The target was a carrier domain-containing protein from Halieaceae, or possibly just one domain of it. The site was a mostly helical, hydrophobic patch bordered by acidic side chains.

Target sequence: MDIQSDVIAILQSTLGIPAGSIAAHPDTRILGAIPEMDSMSVVGILASLEEQYGITVDDDEIDADVFATVGSLTAFVAAKLD

Starting minibinder, 73 residues: QETLVERAVDIIQRYIERFNLEDDDEVQREVDEIERQIEEVEEDEEITEEEKELKIIRIMLKFIRFLRRKRKQ

Predicted structure:
Amino acid sequence: MDIQSDVIAILQSTLGIPAGSIAAHPDTRILGAIPEMDSMSVVGILASLEEQYGITVDDDEIDADVFATVGSLTAFVAAKLD
Amino acid sequence: QETLVERAVDIIQRYIERFNLEDDDEVQREVDEIERQIEEVEEDEEITEEEKELKIIRIMLKFIRFLRRKRKQ
Repeated sequence: MDIQSDVIAILQSTLGIPAGSIAAHPDTRILGAIPEMDSMSVVGILASLEEQYGITVDDDEIDADVFATVGSLTAFVAAKLD
Repeated sequence: QETLVERAVDIIQRYIERFNLEDDDEVQREVDEIERQIEEVEEDEEITEEEKELKIIRIMLKFIRFLRRKRKQ
């Protein structure tokens, strides 16, 4: 499973929406476009990513731009792993 | 119609239950402190709603990391 697929699975699980709800494309919008997505969902998404990948998201890295699209969140995770 | 505080508390309680830390005294004291911090942020009239949300997210992530450390003991 690749990072984008993991990100989508975590998004769908955290938001309580069915598999396949989020289009598997980097340009797919998240924050502001998916009605279930709110600020508190960000907590669950980040917590799941930290647990899955063993990464730590710094306070200054938490930014709405990171959560704009599937691509931006995927790139963020990839950068933390590099 | 839940407030940010109520939603935050619900999420925190779910993580405590998931990690089986309901009976840990240190965790319960930290819950009390976290609730106070979140309420203080929510009541701050000098910051925007966006700033409040960001601060609460940071507080909650810190707490979840604390729970992970306790679980691994």

The patch comprised target Met40, Val42, Val43, Leu46, Ala47 and Ile62, with Asp38, Ser39, Glu50, Glu51 and Asp59 around it. The binder covered it mainly with helix 3, assisted by helix 1. All structures and binding changes here were computed, and none was measured. Each mutant was made from the best design so far, called the parent.

## Mutant 1: Ile47Leu

Binder Ile47 sat in a loop, with no lasting contact with the target. Introducing Ile47Leu kept the predicted affinity about the same, so the parent stayed. Leucine did not engage the target either, which probably explained why exchanging these isomers mattered so little.

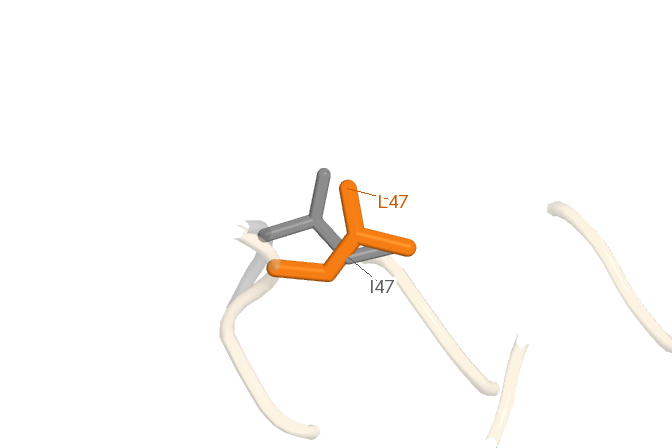
Binder Ile47Leu, with the old side chain gray and the new one orange; target residues, blue in close-ups, were too distant to draw. Here and below, any dashes link polar atoms that lie close in one sampled model; the text goes by what most predictions agree on, which may be fewer bonds.

## Mutant 2: Leu61Met, Ile64Val, Arg68Leu

On binder helix 3, Leu61 lay against target Leu46 and Ala47, and Ile64 against Ala47. Binder Arg68 hydrogen-bonded to the Ala47 backbone, paired with target Glu50 and touched Glu51.

The three swaps were predicted to leave the binder far less able to bind, and were dropped. No reliable bound structure emerged. Leucine cannot supply arginine's polar bonds, making Arg68Leu a plausible culprit, though the other swaps may have contributed.

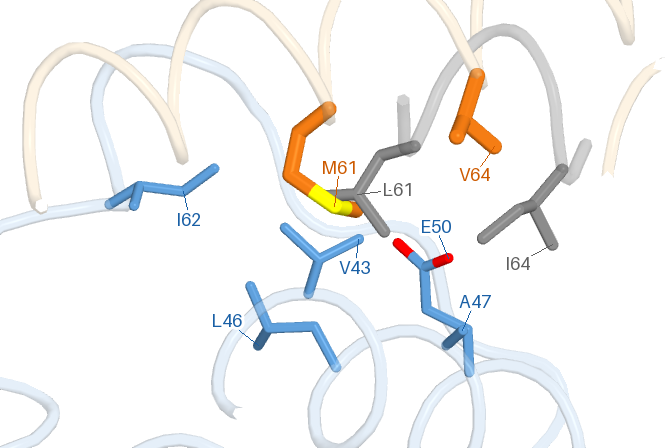
Binder Leu61Met and Ile64Val beside target Val43, Leu46 and Ala47.

## Mutant 3: Ile11Phe

Ile11, on binder helix 1, rested on target Met40. Versus the parent, Ile11Phe was predicted to bind about equally well, and was not kept. The ring reached both Met40 and Val43, while binder Arg7 stopped touching Met40, so gain and loss may have cancelled.

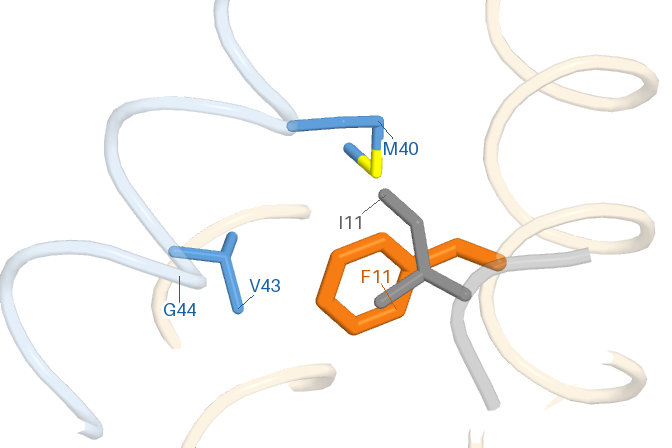
Binder Ile11Phe with target Met40, Val43 and Gly44.

## Mutant 4: Glu2Met, Ile11Phe, Ile57Met

Binder Glu2 was a loop residue outside the interface, and Ile11 touched target Met40. Ile57, on helix 3, sat against target Ser39, Val42, Val43 and Ile62.

Together the swaps seemed to help predicted binding, and this mutant became the parent. Met2 stayed off the target, Phe11 covered Met40, Val43 and Gly44, and Met57 kept the old contacts except Ile62. Target Met40 gained contact with binder Met60 and lost it with Arg7. Flexible Met57 may have let the surfaces settle together, but its contribution was not isolated.

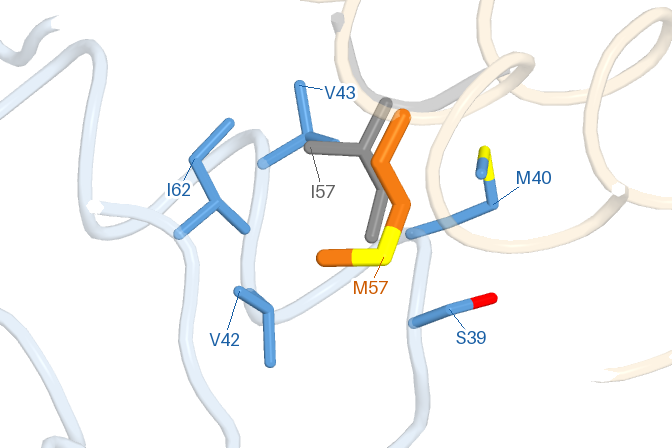
Binder Ile57Met among target Ser39, Val42, Val43 and Ile62.

## Mutant 5: Arg18Lys

Arg18, on binder helix 1, had no regular partner on the target. Introducing Arg18Lys raised the predicted affinity, and the swap was carried forward. Lysine kept the positive charge and likewise found no partner, so the contacts did not explain the gain.

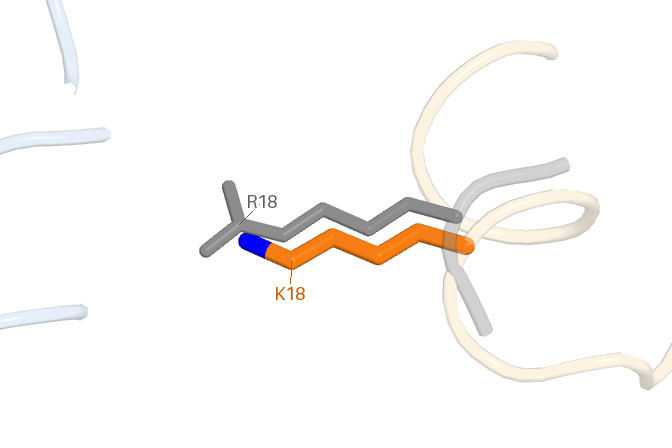
Binder Arg18Lys, with no target residue near enough to show.

## Mutant 6: Leu61Ile, Arg68Gly, Arg71Asn

In this parent, binder Leu61 touched target Val43, Leu46, Ala47 and Glu50. Farther along helix 3, Arg68 engaged Ala47, Glu50 and Glu51, and Arg71 formed a salt bridge with Glu51.

This variant was expected to be much less able to bind, and was discarded. Ile61 met target Leu46, Asp59 and Ile62, while Gly68 and Asn71 held nothing. Binder Arg65 also lost its bridge to Glu50, and Met57 its contact with Val43. Losing the charge pairs, along with glycine's tendency to loosen helices, probably outweighed some new packing by helix 1.

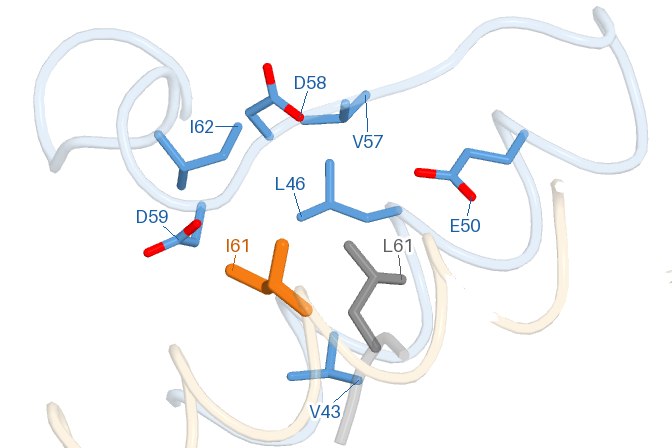
Binder Leu61Ile near target Val43, Leu46, Glu50, Asp59 and Ile62.

## Mutant 7: Phe11Leu

Binder Phe11 now lay over target Met40 and Val43. Versus the parent, Phe11Leu was the stronger binder in the prediction, and replaced it. Leucine touched the same residues, although binder Arg7 lost a hydrogen bond to target Ser39. The smaller side chain may have fitted more comfortably, but the contacts alone gave no clear reason.

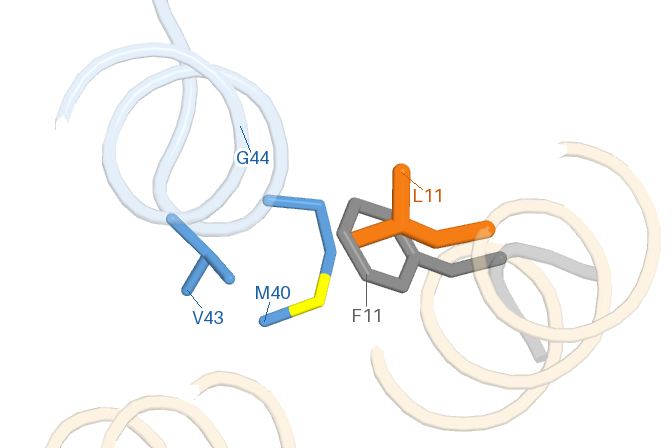
Binder Phe11Leu beside target Met40, Val43 and Gly44.

## Mutant 8: Val9Phe, Arg71Ala

Val9, on binder helix 1, was outside the interface, whereas Arg71 paired with target Glu51. The two swaps seemed not to matter for computed binding, and neither was kept. Neither new residue engaged the target. The lost salt bridge, near the binder's end, was probably worth little, as is common for solvent-exposed pairs.

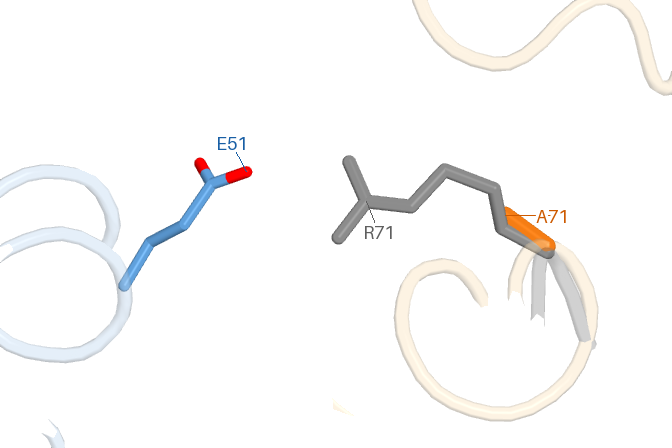
Binder Arg71Ala with target Glu51.

## Mutant 9: Arg7Met, Ile59Leu

Arg7, on binder helix 1, formed a salt bridge with target Asp38, while Ile59 on helix 3 had no stable target contact. Introducing both swaps raised the modelled affinity, giving a new parent.

Met7 gave up the bridge and settled against target Met40, and Leu59 remained uninvolved. Covering an exposed methionine may have been worth more than pairing charges that water already stabilizes, though an effect of Leu59 within the binder could not be excluded.

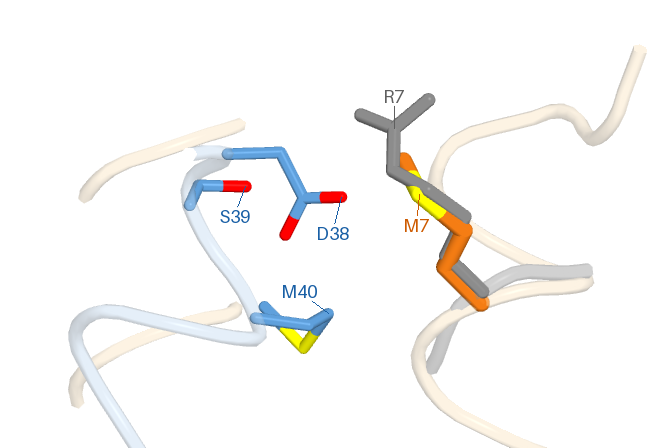
Binder Arg7Met next to target Asp38, Ser39 and Met40.

## Mutant 10: Ala8Ile, Tyr15Gln, Arg71Tyr

On binder helix 1, Ala8 grazed target Met40, and Tyr15 brushed Gly44, Ala47 and Ser48. Binder Arg71 paired with target Glu51.

The swaps were predicted to leave the binder far less able to bind, so the parent stood. The complex was too uncertain to read. Since Arg71 had seemed dispensable earlier, crowding by Ile8 or loss of the Tyr15 ring were reasonable suspects, although tyrosine at 71 might have brought its own problem.

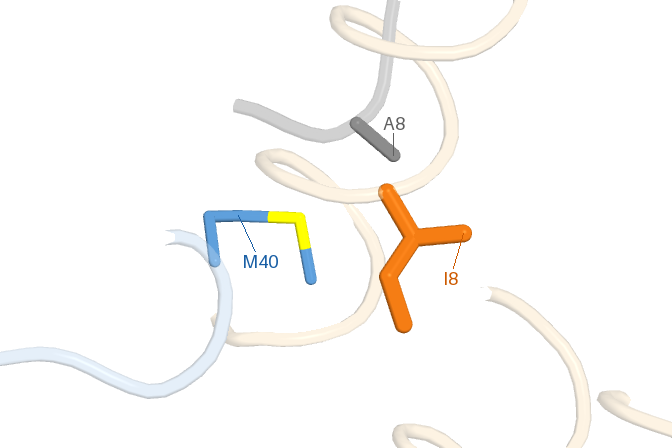
Binder Ala8Ile beside target Met40.

## Mutant 11: Ile16Val, Asp23Glu, Ile64Val

Binder Ile16 in helix 1 and Asp23 in a loop were off the interface, while Ile64 touched target Ala47. Versus the parent, this mutant was computed to be the weaker binder, and was set aside. Val64 still touched Ala47 and the others stayed clear, leaving the loss unexplained by contacts. The shorter valines may have packed less snugly.

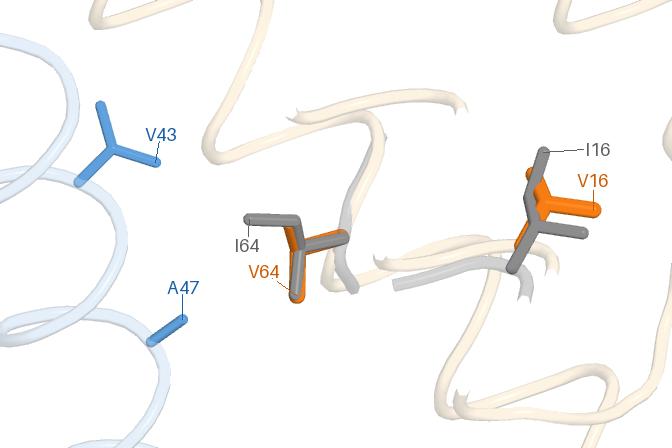
Binder Ile64Val and Ile16Val with target Val43 and Ala47.

## Mutant 12: Ile56Val

Ile56, on binder helix 3, only skimmed target Met40. Ile56Val seemed to make no real difference to predicted binding, and was not adopted. Valine skimmed Met40 too, suggesting that the missing carbon had done little at the interface.

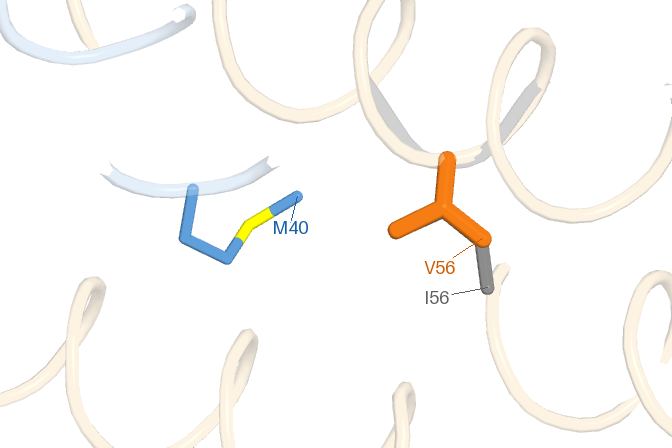
Binder Ile56Val near target Met40.

## Mutant 13: Glu35Arg

Glu35 sat on binder helix 2, which did not engage the target. Introducing Glu35Arg left the expected affinity about level, and the parent unchanged. Arginine found no partner either, so added positive charge apparently offered little here, even against an acidic target.

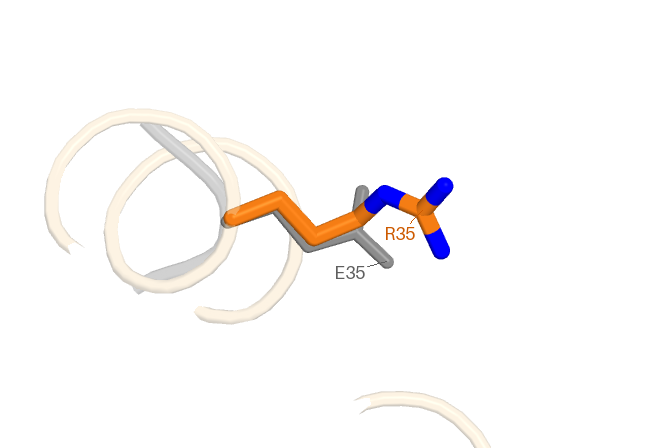
Binder Glu35Arg, with the target too distant to draw.

## Mutant 14: Leu11Tyr, Met60Phe

Binder Leu11 and Met60 converged on target Met40 and Val43 from helices 1 and 3. The double swap was predicted to leave the binder much less able to bind, and was rejected. The binder could not be placed with confidence. Phenylalanine had been tolerated at 11, so the trouble may have been two rings competing for space, burial of the tyrosine hydroxyl, or Phe60 itself.

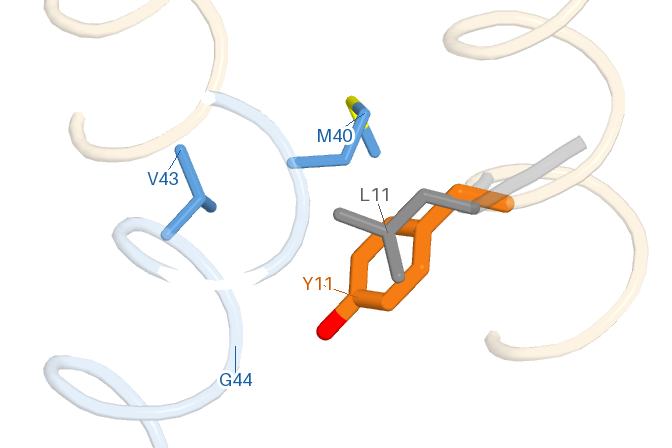
Binder Leu11Tyr with target Met40, Val43 and Gly44.

## Mutant 15: Arg58Phe

Arg58, on binder helix 3, lay against target Asp59 and hydrogen-bonded to its backbone. Versus the parent, Arg58Phe was modelled as by far the weaker binder, and went no further.

The binder shifted, and the ring met target Val42, Ile62, Asp63, Ala64 and Phe67. The arginine's hydrogen bond had probably helped align the helix, and the new packing apparently could not compensate.

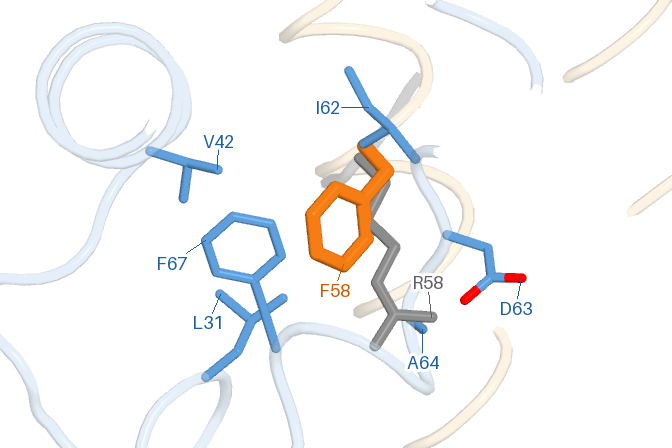
Binder Arg58Phe, with the old binder overlaid on the new pose, near target Val42, Ile62 and Phe67.

## Mutant 16: Leu11Thr, Lys62Leu, Arg68Lys

Binder Leu11 covered target Met40 and Val43, Lys62 on helix 3 paired with target Asp59, and Arg68 engaged Ala47, Glu50 and Glu51. The combination seemed to hurt predicted binding, and was dropped.

Thr11 reached only Met40, and Leu62 lost Asp59. Lys68 kept the Ala47 backbone bond and touched Ala47 and Glu51, but no longer bridged to Glu50. Any of these losses could have contributed.

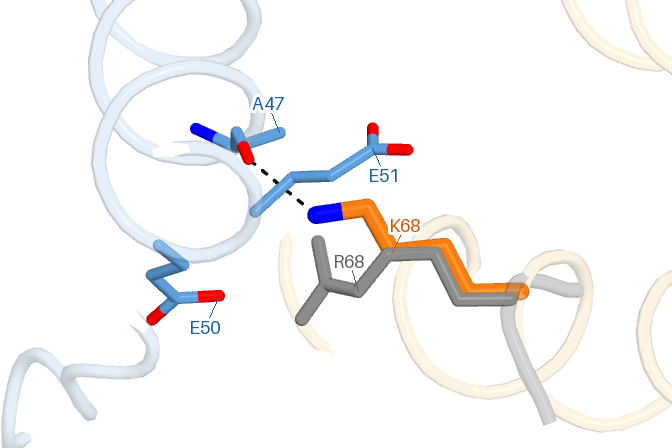
Binder Arg68Lys beside target Ala47, Glu50 and Glu51.

## Mutant 17: Leu61Ile, Arg65Glu, Arg68Lys

Binder Leu61 rested on target Leu46, Ala47 and Glu50. Its helix neighbours Arg65 and Arg68 both paired with Glu50, and bonded to the target backbone at Val57 and Ala47, respectively. Introducing the three swaps sharply lowered the predicted affinity, and none was kept.

Ile61 touched target Val43, Leu46 and Asp59, and Glu65 merely brushed Thr56, while Lys68 retained both polar bonds. Binder Glu53 lost target Ser39, and Ile64 lost Ala47. Repulsion between Glu65 and Glu50 was a likely factor, perhaps compounded by isoleucine's branching close to the backbone.

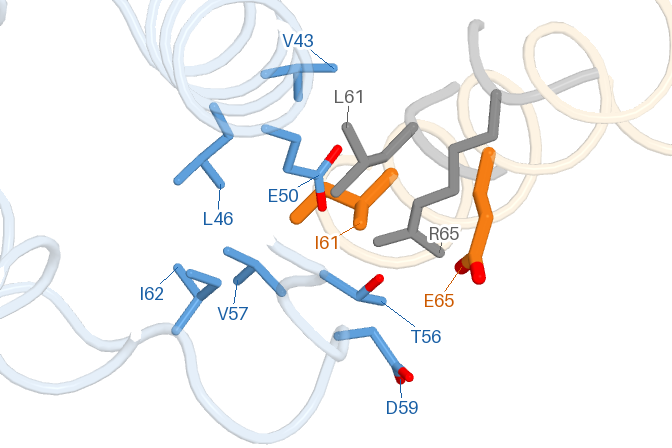
Binder Leu61Ile and Arg65Glu near target Leu46, Glu50, Thr56 and Val57.

## Mutant 18: Leu61Phe, Arg65Gly

Binder Leu61 again started on target Leu46, Ala47 and Glu50, with Arg65 holding Glu50 and the Val57 backbone. This pair of swaps was expected to leave the binder far less able to bind, and was discarded.

Phe61 touched target Leu46, Glu50, Val57 and Ile62, and Gly65 held nothing. Binder Arg58 gained a bond to the Ile62 backbone, but Ile64 came off Ala47 and Arg68 off Glu51. Removing Arg65 probably cost an anchor, and the ring may have displaced its neighbours.

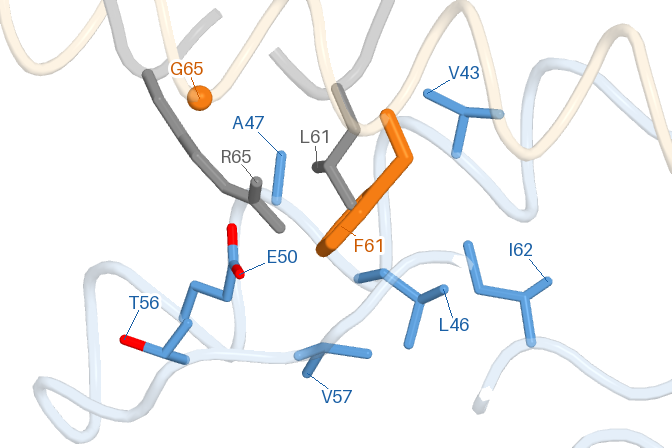
Binder Leu61Phe and Arg65Gly with target Leu46, Glu50, Val57 and Ile62.

## Mutant 19: Glu53Arg, Met60Glu

On binder helix 3, Glu53 hydrogen-bonded to target Ser39, and Met60 covered Met40 and Val43. Versus the parent, this mutant was predicted to be much the weaker binder, and was rejected. No trustworthy complex emerged. Placing a carboxylate against hydrophobic side chains was probably costly, though Arg53 may also have disrupted the Ser39 bond.

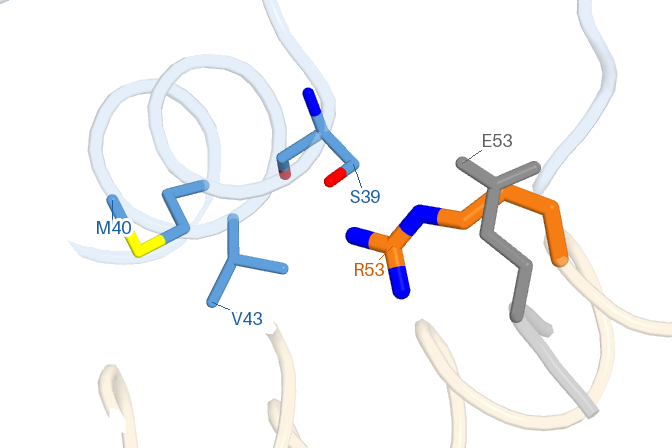
Binder Glu53Arg near target Ser39, Met40 and Val43.

## What the predictions favored

The best design was mutant 9, carrying Glu2Met, Arg7Met, Ile11Leu, Arg18Lys, Ile57Met and Ile59Leu. It was predicted to bind far better than the start, with a confidently modelled interface.

Final sequence: QMTLVEMAVDLIQRYIEKFNLEDDDEVQREVDEIERQIEEVEEDEEITEEEKELKIMRLMLKFIRFLRRKRKQ

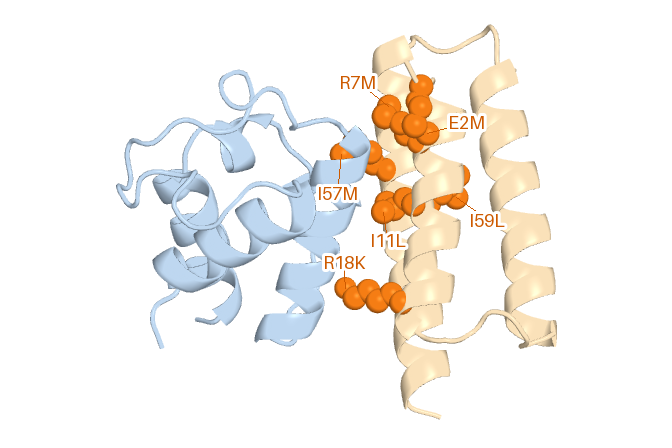
The final complex, with the target pale blue, the binder pale orange and side chains changed from the start as orange spheres.

The predictions favored medium-sized, nonaromatic hydrophobic side chains over the target's central patch. Binder Met7, Leu11, Met57 and Met60 covered the area around target Met40 and Val43, while Leu61 and Ile64 covered Leu46 and Ala47.

Around the rim, they favored keeping specific polar partners: binder Glu53 for target Ser39, Arg58 and Lys62 for Asp59, and Arg65 and Arg68 for Glu50. These arginines also bonded to the target backbone, though only Arg58 was tested alone. Binder positions 35, 47 and 56 tolerated the swaps tried, and Arg71 seemed expendable.

The predictions argued against replacing binder Arg58 with phenylalanine. With less certainty, because the swaps came in groups, they also argued against acids at 60 or 65, aromatic rings at both 11 and 60, replacing Leu61, shortening Ile64, and removing the arginines at 65 and 68.